Biochemist: An arginine on the target, a Streptomyces ANTAR domain-containing protein, touches both helices of an 89-residue minibinder.

The target sequence is MDRTVTTHGERQEWWKLTVELSGPDAAAGRELAELRAENEKLRRTAAGRMVIERALGMVSALVPCTGRRARTLLVDVAQHCDVSLRVVAAALVAGGEGEALPDGMRHELSRALRRFHATERH

The starting binder is MTKEQEEKLKELIKLLNKAKKKFQIDANKLFDTGDKLDDEIDEKGKGLGHAEKEKLKKIVEKIVIKNFDPIWNSFTDSNREIKEELDKL

Computed backbone of the complex, before any changes:
């Protein structure tokens, strides 16, 4: 069943399921769990984009570069560390708040920044 | 927000910008030194094979990575101090 397509009717249907299935809680609990899982996915997606945007802002402030170059730097670190872009972004944001970067990521950040510095000089 | 809080916030923003600029200067100097050493290996390494030059350049890379640690840690220490002052407002 397509949960996205039925968003308008889903609100009406959700209330019906809550009220009509107040007996055994299994069916109501399953539908509520599905809604919570979908909401959690949407929240994770939004949080991931927000963290990436914050990391791009931090990189742009640290190195004079365009947003395109800042993104290239983050991707470079992520590829060399074999982690997702979101993991690098989260670690950089935490680093800007005073947390230590993992040693491997700090080393790859140094390498990426050095490569970037070389291109700025020709 | 009070006038005292606004003045303190402006001071903290100036400290943050100073820490960012110091990081840029220190990191650029370190990378310039690494690049100069790599160039000297290529220019003055007559008679060295490619593999020997590469070993020397890997040593330069390790030195640059090691010396990046205090530059990054100084920056993150400044950010922590600024955050602590922000929390007092």
């Amino acid at each position: 069943m397509d949960r996205t397509v039925t968003t308008h009717g889903e609100r009406q249907e959700w209330w019906k399921l809550t009220v009509e299935l107040s007996g055994p809680d299994a069916a109501a609990g399953r539908e509520l769990a599905e809604l919570r899982a979908e909401n959690e996915k949407l929240r994770r997606t939004a949080a991931g984009r927000m963290v990436i945007e914050r990391a791009l802002g931090m990189v742009s402030a640290l190195v004079p570069c365009t947003g395109r170059r800042a993104r290239t730097l983050l991707v470079d670190v992520a590829q060399h560390c074999d982690v997702s872009l979101r993991v690098v972004a989260a670690a950089l944001v935490a680093g800007g708040e005073g947390e230590a970067l993992p040693d491997g990521m700090r080393h790859e950040l140094s390498r990426a920044l050095r490569r970037f510095h070389a291109t700025e000089r020709h | 927000m009070t006038k005292e809080q606004e003045e303190k916030l402006k001071e903290l923003i100036k400290l943050l910008n100073k820490a960012k600029k110091k990081f840029q200067i220190d990191a650029n100097k370190l990378f310039d030194t690494g690049d100069k050493l790599d160039d000297e290996i290529d220019e003055k390494g007559k008679g060295l094979g490619h593999a020997e030059k590469e070993k020397l350049k890997k040593i330069v890379e390790k030195i640059v990575i090691k010396n990046f640690d205090p530059i990054w840690n100084s920056f993150t220490d400044s950010n922590r101090e600024i955050k602590e002052e922000l929390d007092k407002l």

Structural biologist: That is the target's R114. No binder here has been made or tested, so structures and outcomes alike are computed. Each trial makes a substitution in the best binder so far, the reference, and is compared with it.

Biochemist: Judge D to W at position 38: does binding drop?

Structural biologist: Yes, predicted binding drops sharply. D38, on the binder's first helix, forms a salt bridge with the target's R114. Tryptophan removes the charge and adds bulk, and either could explain why the variant has no reliable placement.

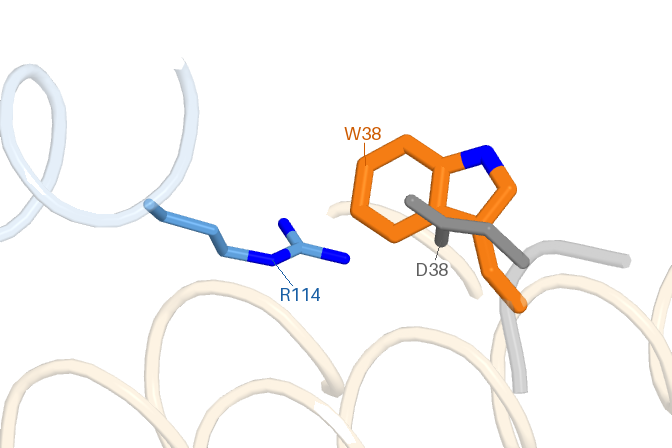
D to W at position 38 beside the target's R114, with the old side chain gray, the new one orange and target residues blue. Here and below, any dashes link polar atoms that lie close in one sampled model; the text counts only contacts that most of the models share.

Biochemist: F to H at position 68: keep or toss?

Structural biologist: Toss; modelled binding is far worse. F68, on the second helix, rests against the target's R106, L109, S110 and L113. The smaller, more polar histidine probably suits those leucines poorly, and no convincing complex emerges.

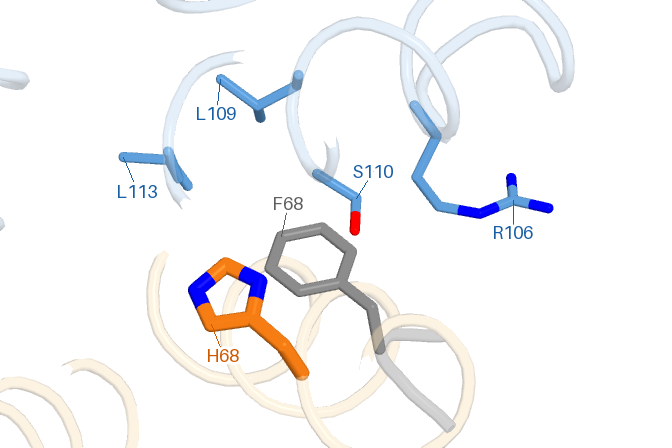
F to H at position 68, overlaid on the earlier pose, with the target's R106, L109, S110 and L113.

Biochemist: Can you tell me whether F to G at position 68 damages the interface?

Structural biologist: Yes, binding likely suffers badly. Glycine removes the side chain and can destabilize a helix, and the placement is again uncertain. Both replacements suggest this patch needs a large nonpolar residue.

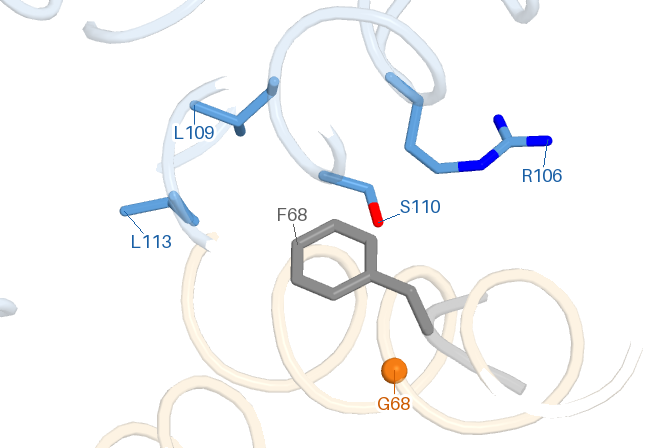
F to G at position 68, overlaid on the earlier pose, with the target's R106, L109, S110 and L113.

Biochemist: Is K to I at position 20 worse than the reference?

Structural biologist: Yes, far worse in the prediction. K20, on the first helix, lies against the target's A61, whereas the isoleucine variant cannot be placed with confidence. Lysine's reach or charge may matter, but that contact hardly explains so large a loss.

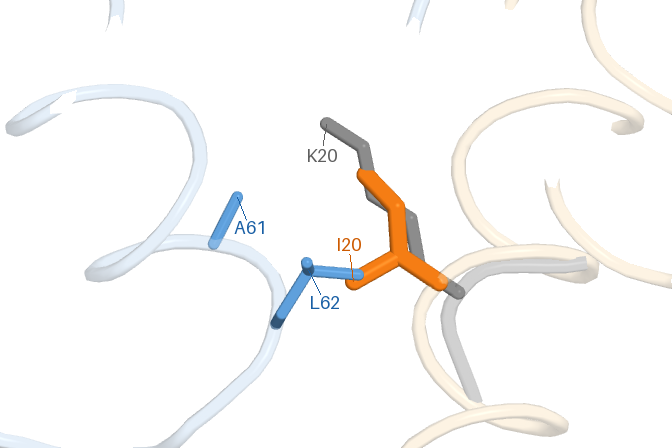
K to I at position 20, overlaid on the earlier pose, with the target's A61 and L62.

Biochemist: Judge G to E at position 34: does binding fall?

Structural biologist: Yes, computed binding falls steeply. The backbone of G34, in the first helix, hydrogen-bonds to the target's R114. Glutamate gives no dependable pose; despite its complementary charge, it may crowd that close approach.

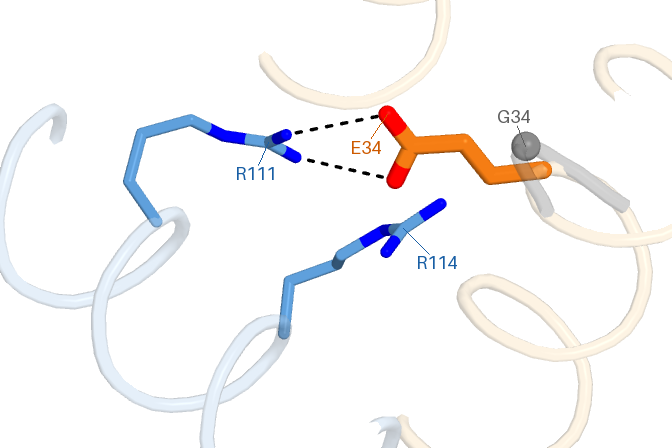
G to E at position 34, with the target's R111 and R114.

Biochemist: D to T at position 69: keep or toss?

Structural biologist: Either; predicted binding is about the same, so the reference stays. D69, on the second helix, forms a salt bridge with the target's R106. Threonine still lies against that arginine and hydrogen-bonds to it, which may compensate. The binder's F23 also gains contact with the target's L113.

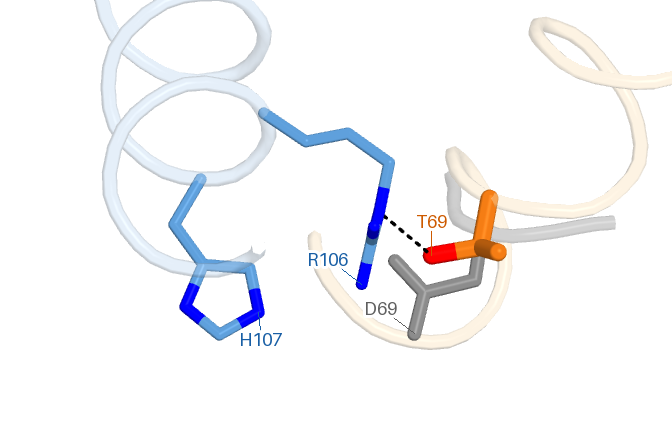
D to T at position 69, with the target's R106 and H107.

Biochemist: Would K to L at position 20 damage the interface?

Structural biologist: Yes, binding is expected to suffer greatly. The binder sits differently, with L20 against the target's L42 rather than A61. Leucine lacks isoleucine's branch beside the backbone yet also fares badly, pointing to the loss of something lysine supplies.

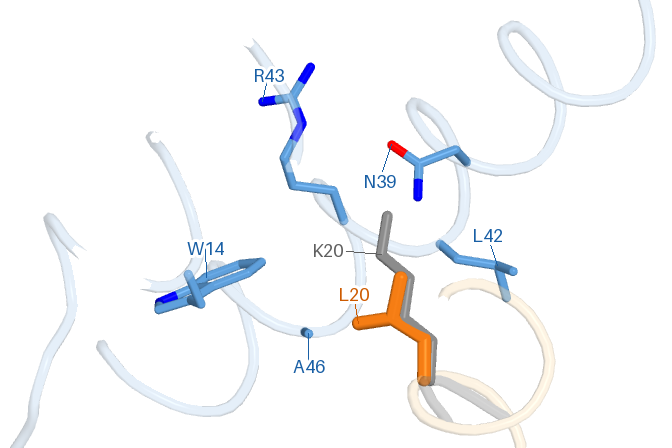
K to L at position 20, with the old binder overlaid on the new pose near the target's W14, N39, L42, R43 and A46.

Biochemist: Is T to V at position 76 worse than the reference?

Structural biologist: No, it is predicted to bind better and becomes the reference. T76, on the second helix, touches the target's G95; valine instead meets G98 and E99 in the adjoining loop. Swapping a hydroxyl for a methyl may improve the fit there. The binder's K20 gains contact with the target's L62, and its N79 hydrogen-bonds to the target's G95 backbone, while its E61 loses packing against the target's R111.

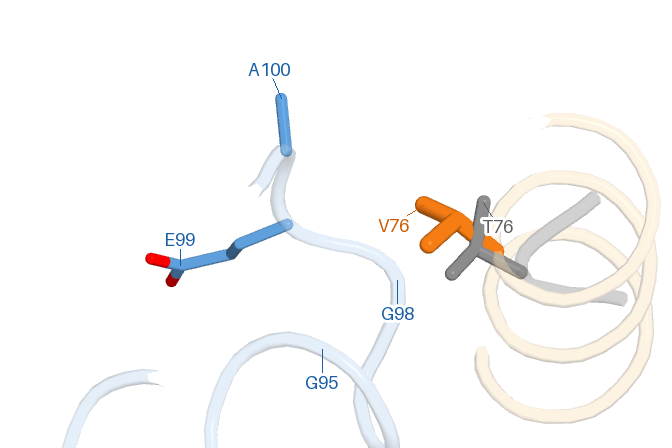
T to V at position 76, with the target's G95, G98, E99 and A100.

Biochemist: With V76 in place, judge K to I at position 20: does binding drop?

Structural biologist: Yes, modelled binding plunges. Lysine touches the target's A61 and L62, whereas isoleucine meets its L42 in a different pose. A nonpolar residue here may encourage that alternative arrangement.

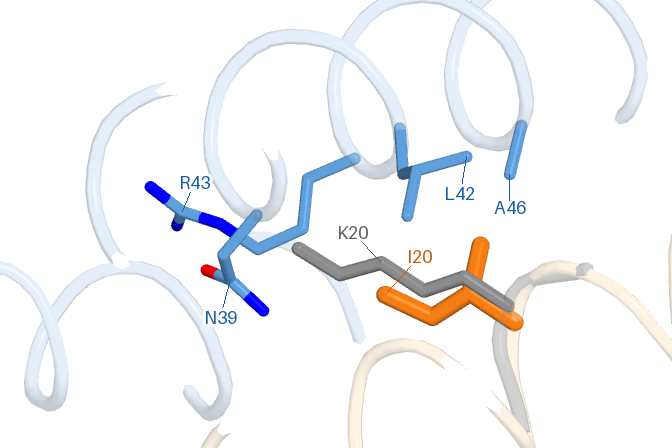
K to I at position 20, with the old binder overlaid on the new pose near the target's N39, L42, R43 and A46.

Biochemist: F to A at position 31: keep or toss?

Structural biologist: Toss; predicted binding is much weaker. F31, on the first helix, nestles against the target's L113, R114 and H117. Alanine presumably leaves that surface uncovered, and no trustworthy pose results.

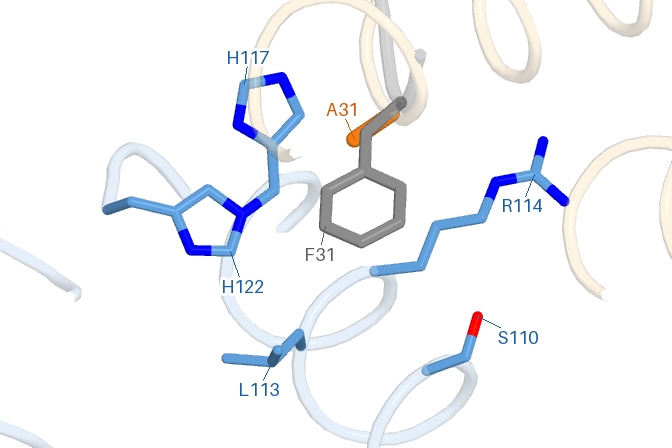
F to A at position 31, overlaid on the earlier pose, with target residues including L113, R114 and H117.

Biochemist: Can you tell me whether F to Y at position 31 harms the interface?

Structural biologist: Yes, computed binding suffers severely, and the placement is uncertain. Tyrosine keeps the ring, so its added hydroxyl may lack room or a hydrogen-bonding partner.

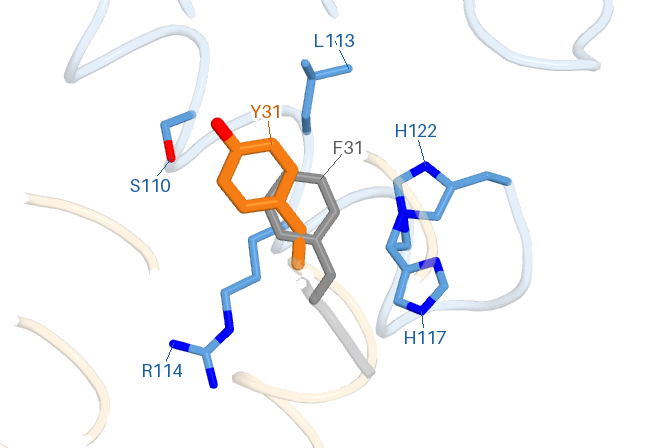
F to Y at position 31, overlaid on the earlier pose, with target residues including L113, R114 and H117.

Biochemist: Is R to H at position 80 worse than the reference?

Structural biologist: Yes, it is predicted to be worse. R80, on the second helix, lies against the target's G98 and hydrogen-bonds to its backbone. Histidine, probably too short, only grazes the target's E97 and G98. The binder's K20 and V76 also lose contact with the target's L62 and E99, respectively.

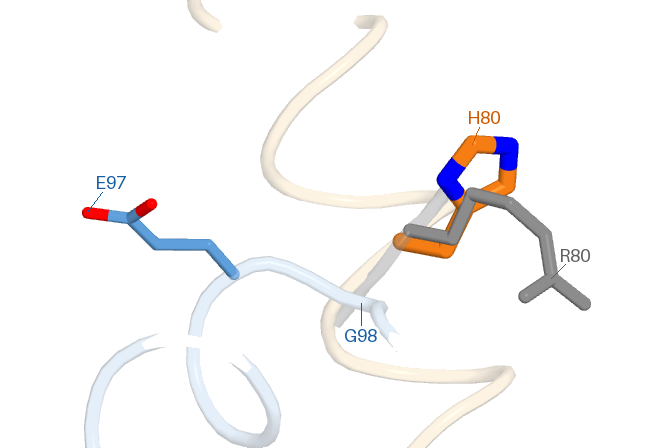
R to H at position 80, with the target's E97 and G98.

Biochemist: Judge L to K at position 16: does binding drop?

Structural biologist: No, predicted binding climbs, and K16 joins V76 in the reference. L16, on the first helix, makes no consistent contact, whereas lysine hydrogen-bonds to the backbone of the target's G96. Its long, amine-tipped side chain suits a backbone carbonyl, which plausibly explains the gain.

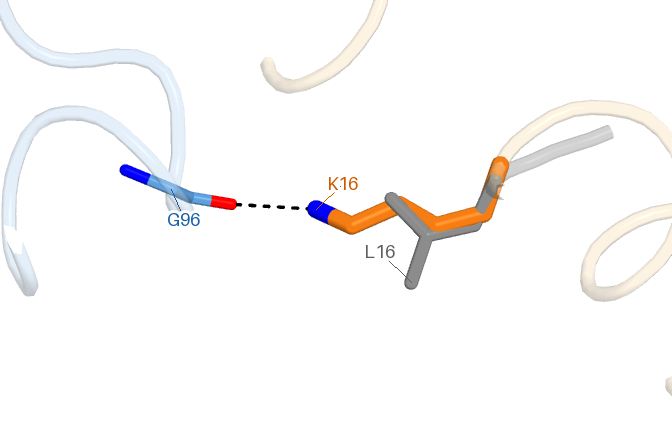
L to K at position 16, with the target's G96.

Biochemist: E to K at position 81: keep or toss?

Structural biologist: Either; modelled binding barely changes, so E81 stays. Neither residue at this second-helix position engages the target consistently, which probably makes the charge reversal tolerable.

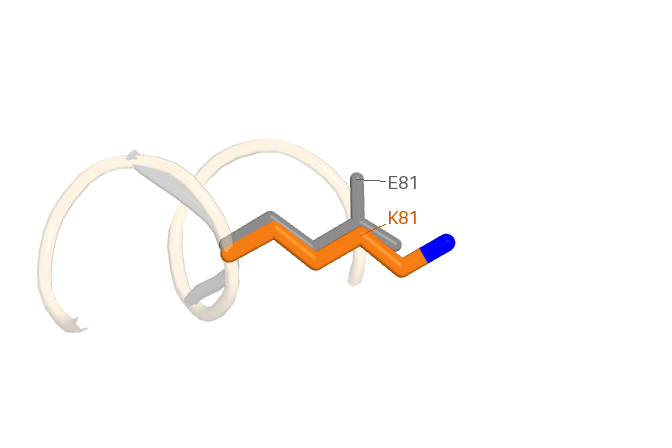
E to K at position 81, with no target residue near enough to draw.

Biochemist: Would N to G at position 79 damage the interface?

Structural biologist: No, binding is expected to hold, and the reference keeps N79. This second-helix asparagine hydrogen-bonds to the target's G95 backbone and touches G96; glycine merely brushes G96, E97 and G98. New contacts from the binder's F75 to the target's G96, and from V76 to the target's G95, may offset the loss.

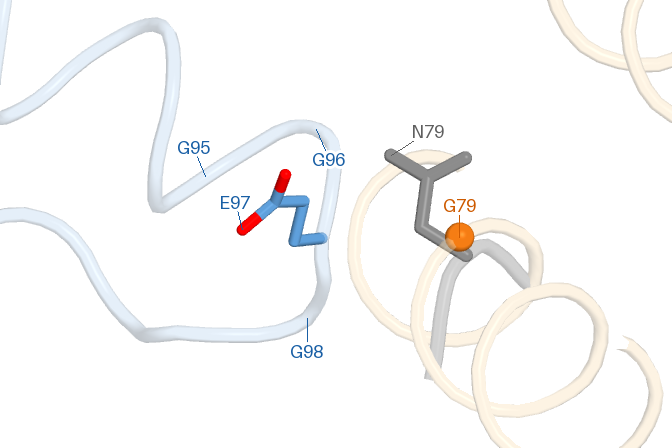
N to G at position 79, with the target's G95, G96, E97 and G98.

Biochemist: Is E to D at position 61 worse than the reference?

Structural biologist: No, they are predicted to be comparable, and E61 stays. Both acids reach from the second helix to form a salt bridge with the target's R111, so the shorter one seems sufficient. The binder's N28 loses its hydrogen bond to the target's H117 without evident cost.

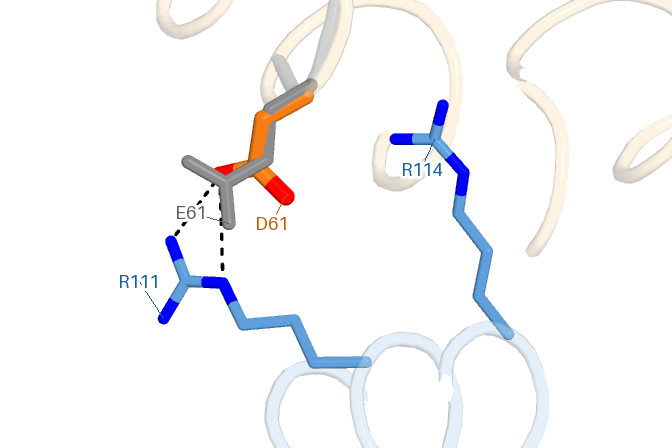
E to D at position 61, with the target's R111 and R114.

Biochemist: Which design ranks best overall?

Structural biologist: The one combining T to V at position 76 with L to K at position 16, predicted to bind far better than the start.

Its sequence is MTKEQEEKLKELIKLKNKAKKKFQIDANKLFDTGDKLDDEIDEKGKGLGHAEKEKLKKIVEKIVIKNFDPIWNSFVDSNREIKEELDKL

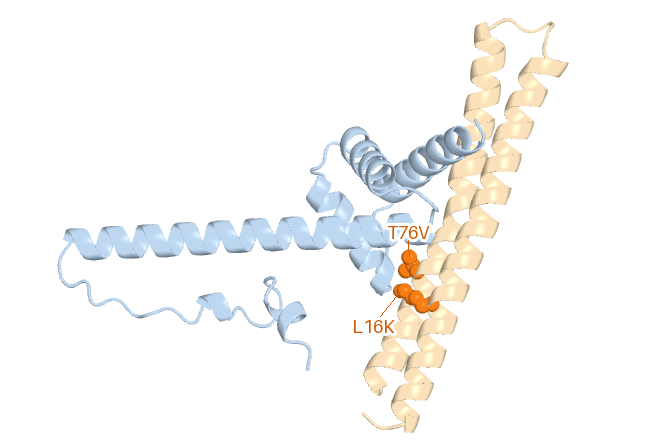
The final complex, with the target pale blue, the binder pale orange and the binder's K16 and V76 side chains as orange spheres.

Biochemist: What does this target want from a binder?

Structural biologist: The predictions favor phenylalanine at binder positions 31 and 68, against the target helix bearing L109 and L113, and an acid at 38 with glycine at 34 for the target's R114. They favor lysine at 20 beside the target's A61 and L62. Along the target's G95 to E99 stretch, they prefer a compact nonpolar valine at 76 and long hydrogen-bond donors, lysine at 16 and arginine at 80.

Binder positions 61, 69, 79 and 81 tolerate the substitutions tried. The predictions argue against shrinking either phenylalanine or making it more polar, adding bulk at 34 or 38, placing isoleucine or leucine at 20, and shortening R80 to histidine.